Sequence edits in a minibinder designed against a Spirochaetales transcriptional repressor

Target sequence: MEGKERTRKRSRQREEILAVLRSTKEHPTAAMLHSAARKRIPRLSLGTVYRNLDVLEEMGLVLHIRNGNAQDRFDGDVSPHYHFVCDVCGAVLDMALPYRPELDEAATREGFRVLGHRLDFHGTCPACSKP

Starting binder sequence: MLLAKRKYGDAIVSFFLMRDEKGEKYLVIIIEGEDPDLVNEKLDIAVEVLLEKIGKAVVHYNDDPDDPSYEIYVKVKSKEQAIKLAEEAIKKLQ

Predicted complex (target, then binder):
Amino acid sequence: MEGKERTRKRSRQREEILAVLRSTKEHPTAAMLHSAARKRIPRLSLGTVYRNLDVLEEMGLVLHIRNGNAQDRFDGDVSPHYHFVCDVCGAVLDMALPYRPELDEAATREGFRVLGHRLDFHGTCPACSKP
Amino acid sequence: MLLAKRKYGDAIVSFFLMRDEKGEKYLVIIIEGEDPDLVNEKLDIAVEVLLEKIGKAVVHYNDDPDDPSYEIYVKVKSKEQAIKLAEEAIKKLQ
């Protein structure tokens, strides 16, 4: 039986992008990552950052947080947790709300083979709610 | 944002909606693969489509010895324009 296994070569550019992402608890945009990674890879292009983030997400090493009204954000912490996305300023914040694995169990009871879930909350963050 | 990804033999052509530091939007077409003749073929097709539709295309070679690629940048006004250009290029790449 012929099996085709997709492999990705090691990349200094990709390793640096991941290292930068893991060095912060902020949820940077691709442009922010690009600016930080250029400190060690001065010729790095922003397009290459986008490509490598796609690869890292595909490998399960990065979370991609979609932000329809602002630039998307990225999280190097792939452990189960939730985010809040501010519709006013575009900030992405980690939720203190604990991960709820019982949601997977509830979905399993409906007959699905559940591999996990993600939740992003939307609204107005505390900073944007202040007068 | 990944808009589309297509594989042609060992060549991979990826289409991104990119926003730079100023918030300007670009369609970025990234072409990679082990066969240089196939990669150059897809690059030439993609550039030709962008020149025909927009009149300009900026090509950058990422010379990473571990993971080289060609990157084609074109400024766009909207996500919808980027998607339409990506669809036009995909038609020609087939």

The site centres on a target helix bearing L46, G47, T48, Y50, R51, D54 and E58, with S45 just before it. Around it lie target S11, R12, Q13 and R14, a helix carrying S35 and R38, and a loop with Q71. The binder, 94 residues long, faces this surface with five strands and their loops.

All structures and effects described here are inferred from computational prediction rather than measured. Edits name binder residues, and each variant is compared with the baseline, the best design up to that point.

The first variant combines D20N and E71M. Binder D20 grazes target A31, L46 and Q71, while E71 hydrogen-bonds to target S45 and T48, including the T48 backbone. Following these edits, the complex is predicted to be far less stable. No reliable arrangement emerges, so new contacts cannot be assigned. Methionine cannot reproduce the carboxylate's hydrogen bonds, a plausible cause, although D20N may contribute.

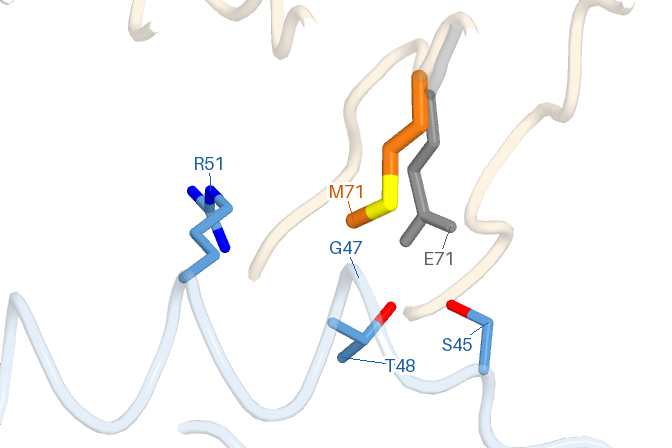
E71M beside target S45, G47, T48 and R51, with the old side chain gray, the new one orange and target residues blue. Each close-up shows one of several predicted models, with close polar atoms joined by dashes; the discussion ignores those that don't recur across predictions.

The next variant pairs L2N, at a residue that only brushes target D54, with E71W, again replacing the partner of target S45 and T48. The predicted binding outlook is strongly negative. The binder's placement is again uncertain. A bulky indole probably suits this polar spot poorly, though its effect is not separated from that of L2N.

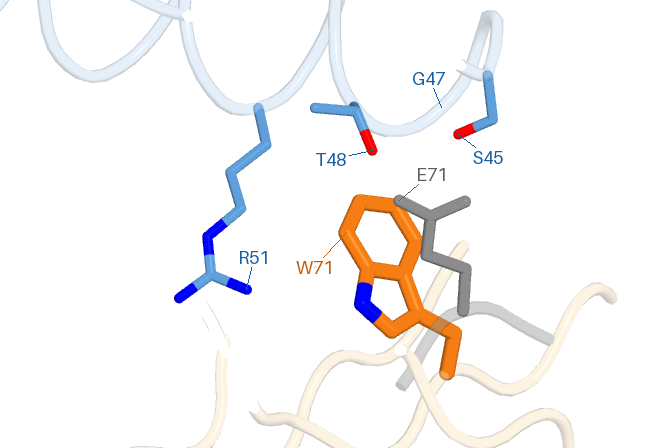
E71W beside target S45, G47, T48 and R51.

K5R and R19Y come next. Binder K5 forms salt bridges with target D54 and E58, and R19 makes a backbone hydrogen bond to target Y50 while resting against Q71. Grafting these edits onto the baseline leaves its predicted grip about the same. R5 keeps only the D54 bridge. Y19 retains both contacts, as is reasonable when the hydrogen bond comes from the main chain.

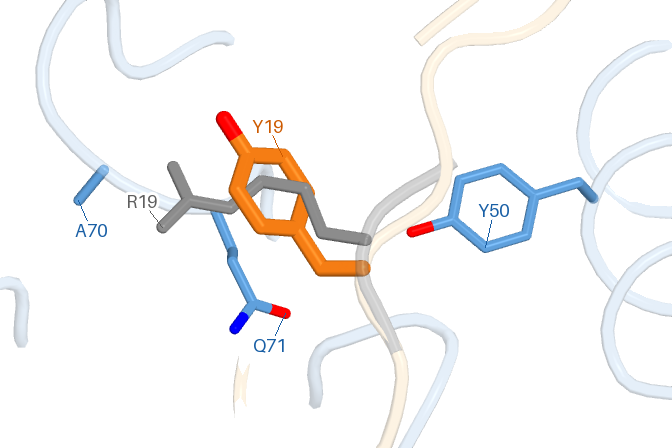
R19Y with target Y50, A70 and Q71.

R19Y is then combined with S14R, at a strand serine with no steady target contact. Binding is evaluated for this pair, which is predicted to help. Y19 keeps the arginine's contacts, while binder R14 bridges to target D54 and lies against R51, despite the like charges of target R8 and R51 nearby. The added salt bridge is a likely source of the gain, though neither edit is tested alone. Both enter the baseline.

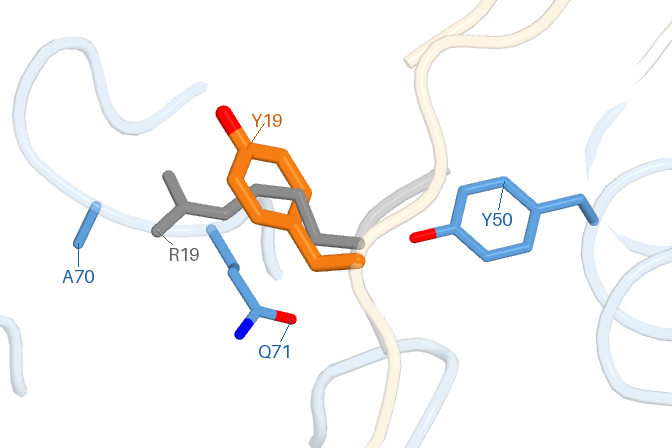
R19Y with target Y50, A70 and Q71.

M18A shortens a side chain lying against target L46 and Y50, and D64E lengthens one that hydrogen-bonds to target S11 and touches Q13. Upon these edits, the complex is predicted to form more readily. A18 still meets L46 and Y50. E64 keeps the S11 bond and adds bonds to the backbone of target R12 and Q13, and binder N62 gains one to target T48. Glutamate's extra reach plausibly helps, but the edits share the credit, and both are carried forward.

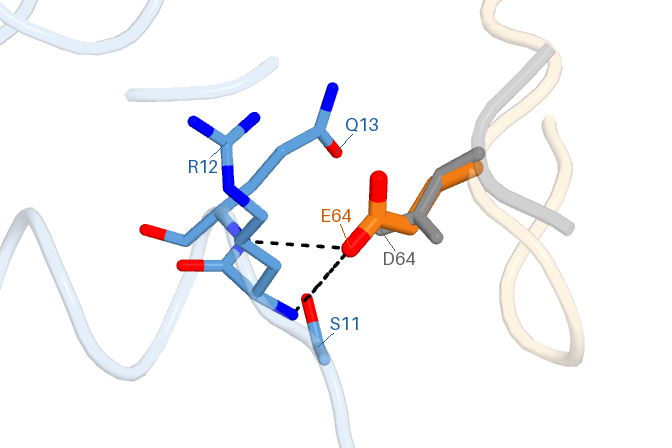
D64E with target S11, R12 and Q13.

In the variant with L17F and I30V, the original L17 skims target Y50, and I30 sits against target G47 and R51. Following the edits, the modelled complex is about equally stable. F17 remains peripheral, and V30 keeps R51 but loses G47, suggesting that this small contact is dispensable.

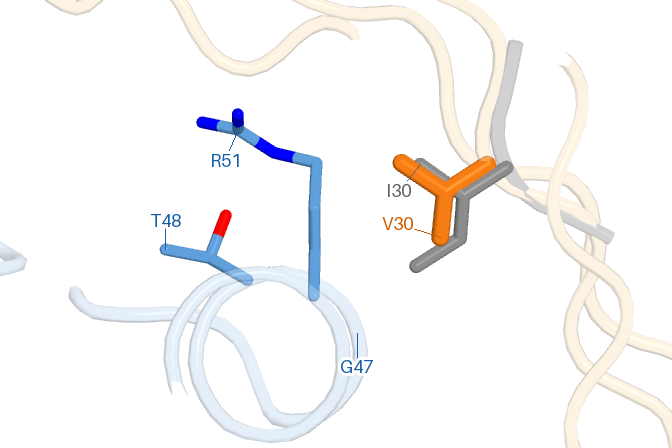
I30V with target G47, T48 and R51.

I30V is next paired with V74I, at a position without steady target contact. The predicted binding outlook is neutral. V30 again touches only R51, and I74 makes no lasting contact. Binder E71 loses one bond to target T48, while D67 gains contact with target S11. Either branched hydrophobic residue appears adequate at position 30.

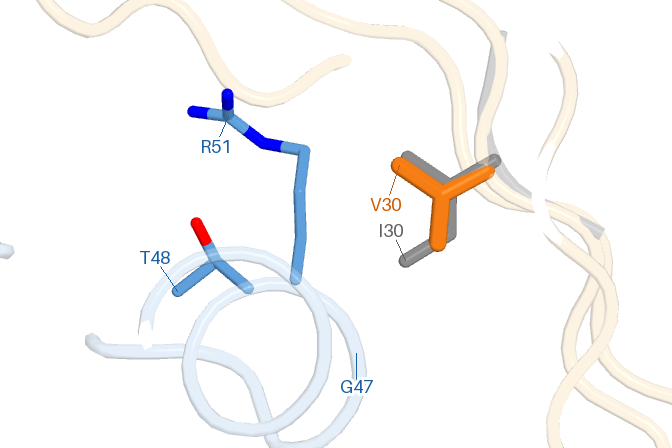
I30V with target G47, T48 and R51.

E21R reverses the charge of a loop residue that hydrogen-bonds to target S35 and bridges to R38. Its companion, Y73F, removes a hydroxyl bonded to the backbone of target G47. Grafting them onto the baseline loosens its predicted grip. R21 merely grazes target A31 and S35, and F73 touches G47 without a hydrogen bond. Either polar loss could be responsible, and both edits are dropped.

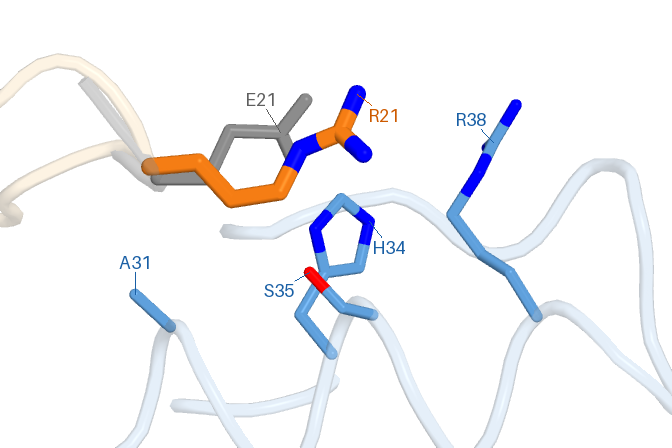
E21R with target A31, H34, S35 and R38.

F16R replaces a ring lying across target Y50, R51 and D54, and E34P alters a loop residue just within reach of target E5 and K9. Binding is evaluated for the pair, which is predicted to hurt severely. R16 keeps Y50 and bridges to D54 but leaves R51, binder K5 loses its own D54 bridge, and P34 has no steady contact. The new charge may be a poor substitute for a broad aromatic face, and proline may also distort the loop.

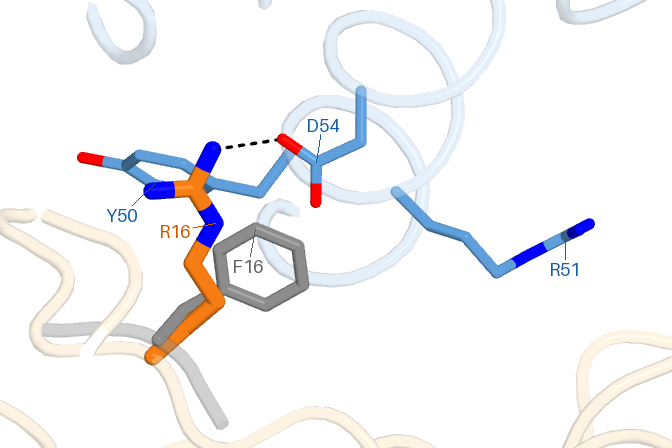
F16R with target Y50, R51 and D54.

I12L and H60L concern the margins, since I12 has no steady target contact and H60 only brushes target S45. Upon these edits, the complex is predicted to form about as readily. Each leucine is as peripheral as its predecessor, which probably explains the tolerance.

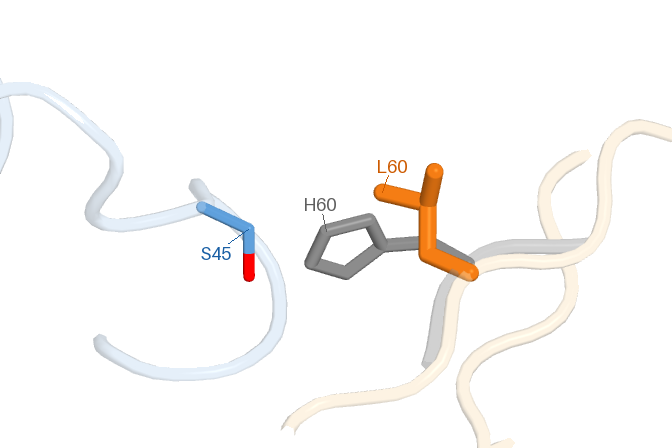
H60L beside target S45.

A18D puts a charge where alanine meets target L46 and Y50, and E32Q removes the charge that pairs with target R51. Following these edits, the modelled complex is far less stable. The binder cannot be placed reliably. Pressing a carboxylate against a hydrophobic patch and giving up a salt bridge could each be costly.

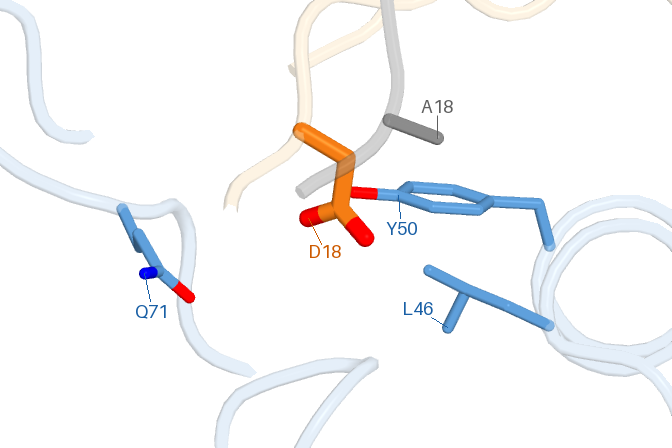
A18D with target L46, Y50 and Q71.

E32Y also replaces the partner of target R51, this time alongside E64S, at the glutamate bonded to target S11, R12 and Q13. The predicted binding outlook is negative. Y32 lies against R51 without a salt bridge, and S64 bonds only to Q13. Binder D66 picks up contacts with S11 and R12, but these apparently do not make up for two missing carboxylates.

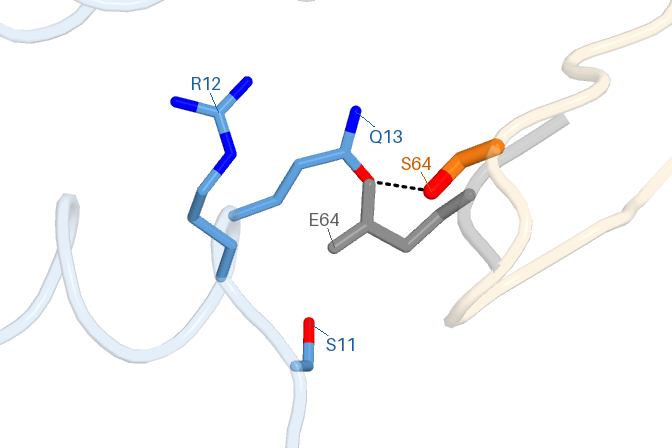
E64S with target S11, R12 and Q13.

A18Y and E64Y introduce rings at the contact with target L46 and Y50 and at the hydrogen bonds to target S11, R12 and Q13. Grafting them onto the baseline greatly loosens its predicted grip. Y18 keeps its neighbours, but Y64 bonds instead to the backbone of target R43 and S45. The binder shifts, losing its bonds from Y19 to target Y50 and from E21 to target S35 and R38. The rings seem unable to fit the original arrangement.

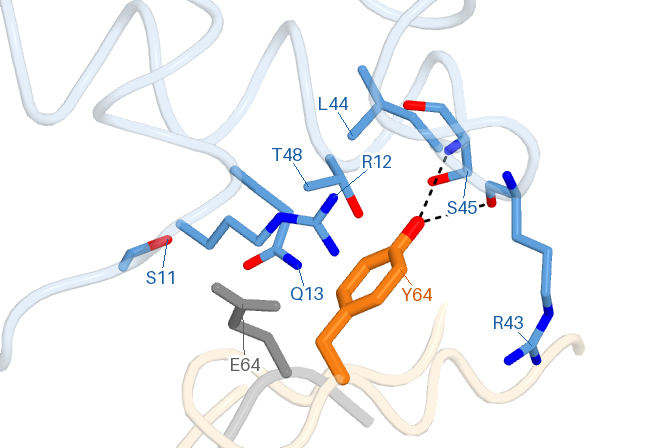
E64Y with target S11, R12, Q13, R43, S45 and T48.

A18V and E64K alter the same two contacts, with target L46 and Y50 and with target S11 through Q13. Binding is evaluated for this pair, which is predicted to hurt badly. V18 retains its neighbours, K64 only touches Q13, and binder E21 loses its partners again. Lysine cannot accept hydrogen bonds and brings positive charge to a basic region. Valine's branching may also matter, but size alone is an unlikely cause, since the starting design accommodates methionine.

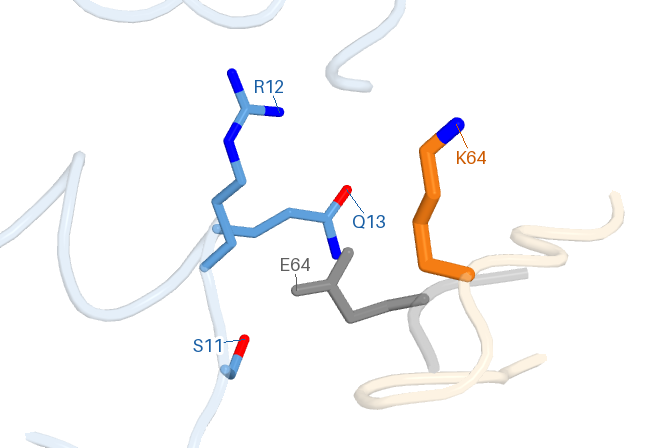
E64K with target S11, R12 and Q13.

F16Q removes the ring spanning target Y50, R51 and D54, while E64L removes the carboxylate held by target S11 through Q13. Upon these edits, the complex is predicted to form less readily. Q16 touches only Y50, and L64 only Q13. Binder D63 gains a salt bridge to target R43, but this seems insufficient to offset the reduced packing and lost hydrogen bonds.

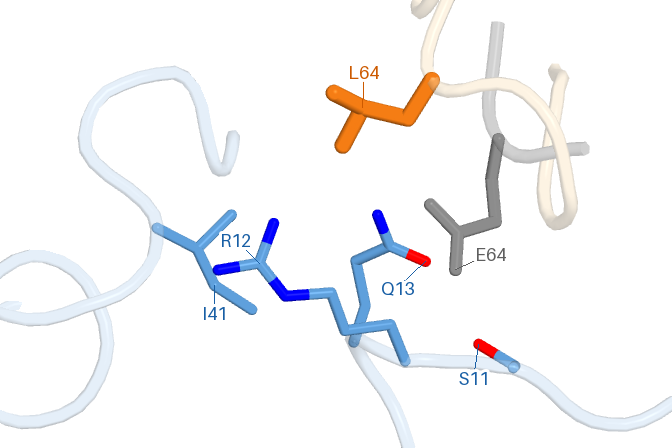
E64L with target S11, R12, Q13 and I41.

M1I changes a residue that skims target Y50 and D72, and I12Q one with no steady target contact. Following these edits, the modelled complex is less stable. Both positions remain peripheral, and binder R14 even gains a bridge to target E58. The contacts do not explain the decline.

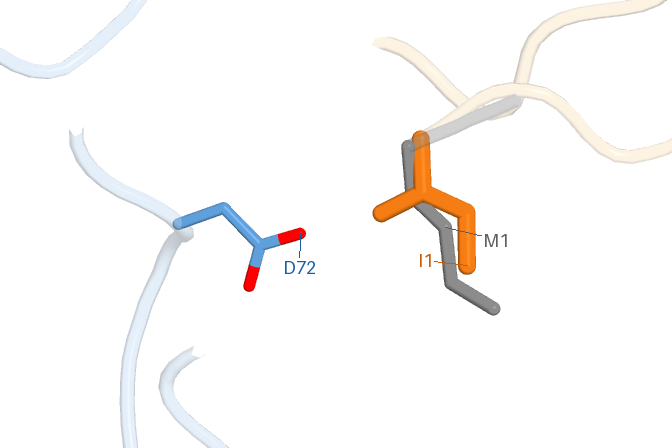
M1I beside target D72.

R6K and R14K exchange two binder arginines for lysines. The first has no steady target contact, while the second bridges to target D54 and lies against R51. The predicted binding outlook is neutral. K6 stays out of contact, and K14 keeps the D54 bridge but leaves R51, suggesting that charge matters more here than arginine's shape. Bridges from binder K5 to target D54 and from E21 to target R38 lapse without evident cost.

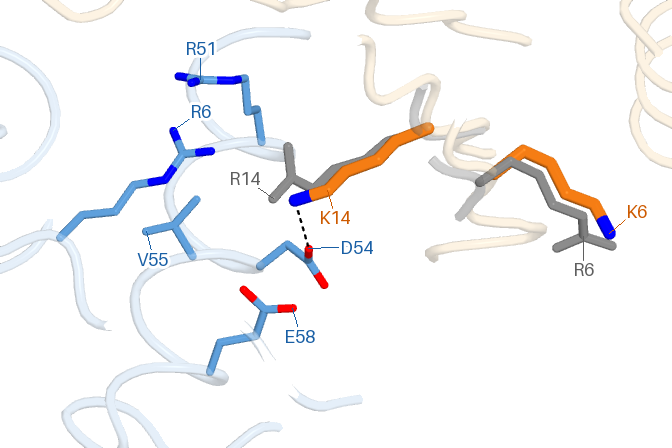
R14K and R6K with target R6, R51, D54, V55 and E58.

D20E lengthens a residue grazing target A31 and L46, and E71H replaces the glutamate bonded to target S45 and T48. Grafting these onto the baseline greatly loosens its predicted grip. E20 only brushes L46. H71 keeps a bond to S45 and touches G47 and T48, but both T48 hydrogen bonds disappear. As with methionine and tryptophan, the missing carboxylate is the likely problem, though a second edit accompanies each replacement.

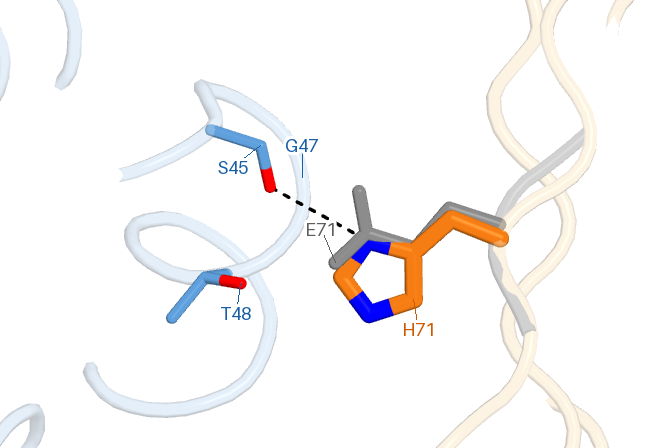
E71H with target S45, G47 and T48.

The best design carries S14R, M18A, R19Y and D64E. It is predicted to bind better than the start, and its interface is modelled with confidence.

Final binder sequence: MLLAKRKYGDAIVRFFLAYDEKGEKYLVIIIEGEDPDLVNEKLDIAVEVLLEKIGKAVVHYNDEPDDPSYEIYVKVKSKEQAIKLAEEAIKKLQ

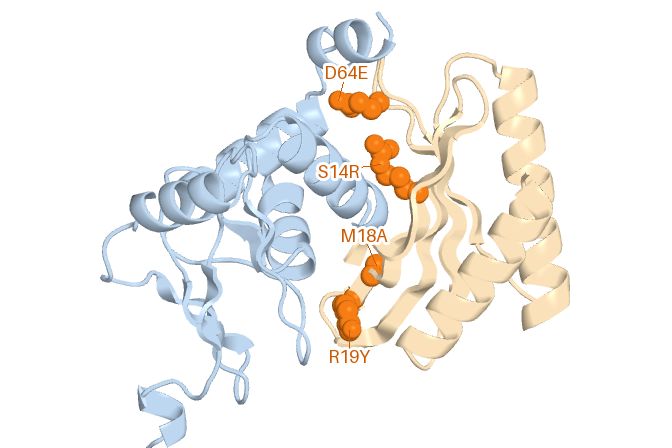
The final complex, with the target pale blue, the binder pale orange and side chains that differ from the start as orange spheres.

The predictions favor a binder that offers this target well-placed carboxylates: E71 for target S45 and T48, E64 for target S11 and the R12 and Q13 backbone, and E32 for target R51. Binder D67, bridging target R14 and R51, and N62, bonded to target Q13 and T48, support this network but are never edited. The predictions also favor keeping E21 near target S35 and R38 and the Y73 hydroxyl at target G47. Target D54 calls for positive charge, with arginine or lysine acceptable at binder positions 5 and 14.

The favored nonpolar contacts are F16 across target Y50 and R51, alanine at 18 against target L46 and Y50, and isoleucine or valine at 30. Position 19 bonds through its backbone and accepts tyrosine or arginine. Because edits come in pairs, individual assignments remain inferences. On that basis, the changes to avoid are loss of the acids at 32, 64 or 71, arginine or glutamine at 16, and aspartate, valine or tyrosine at 18.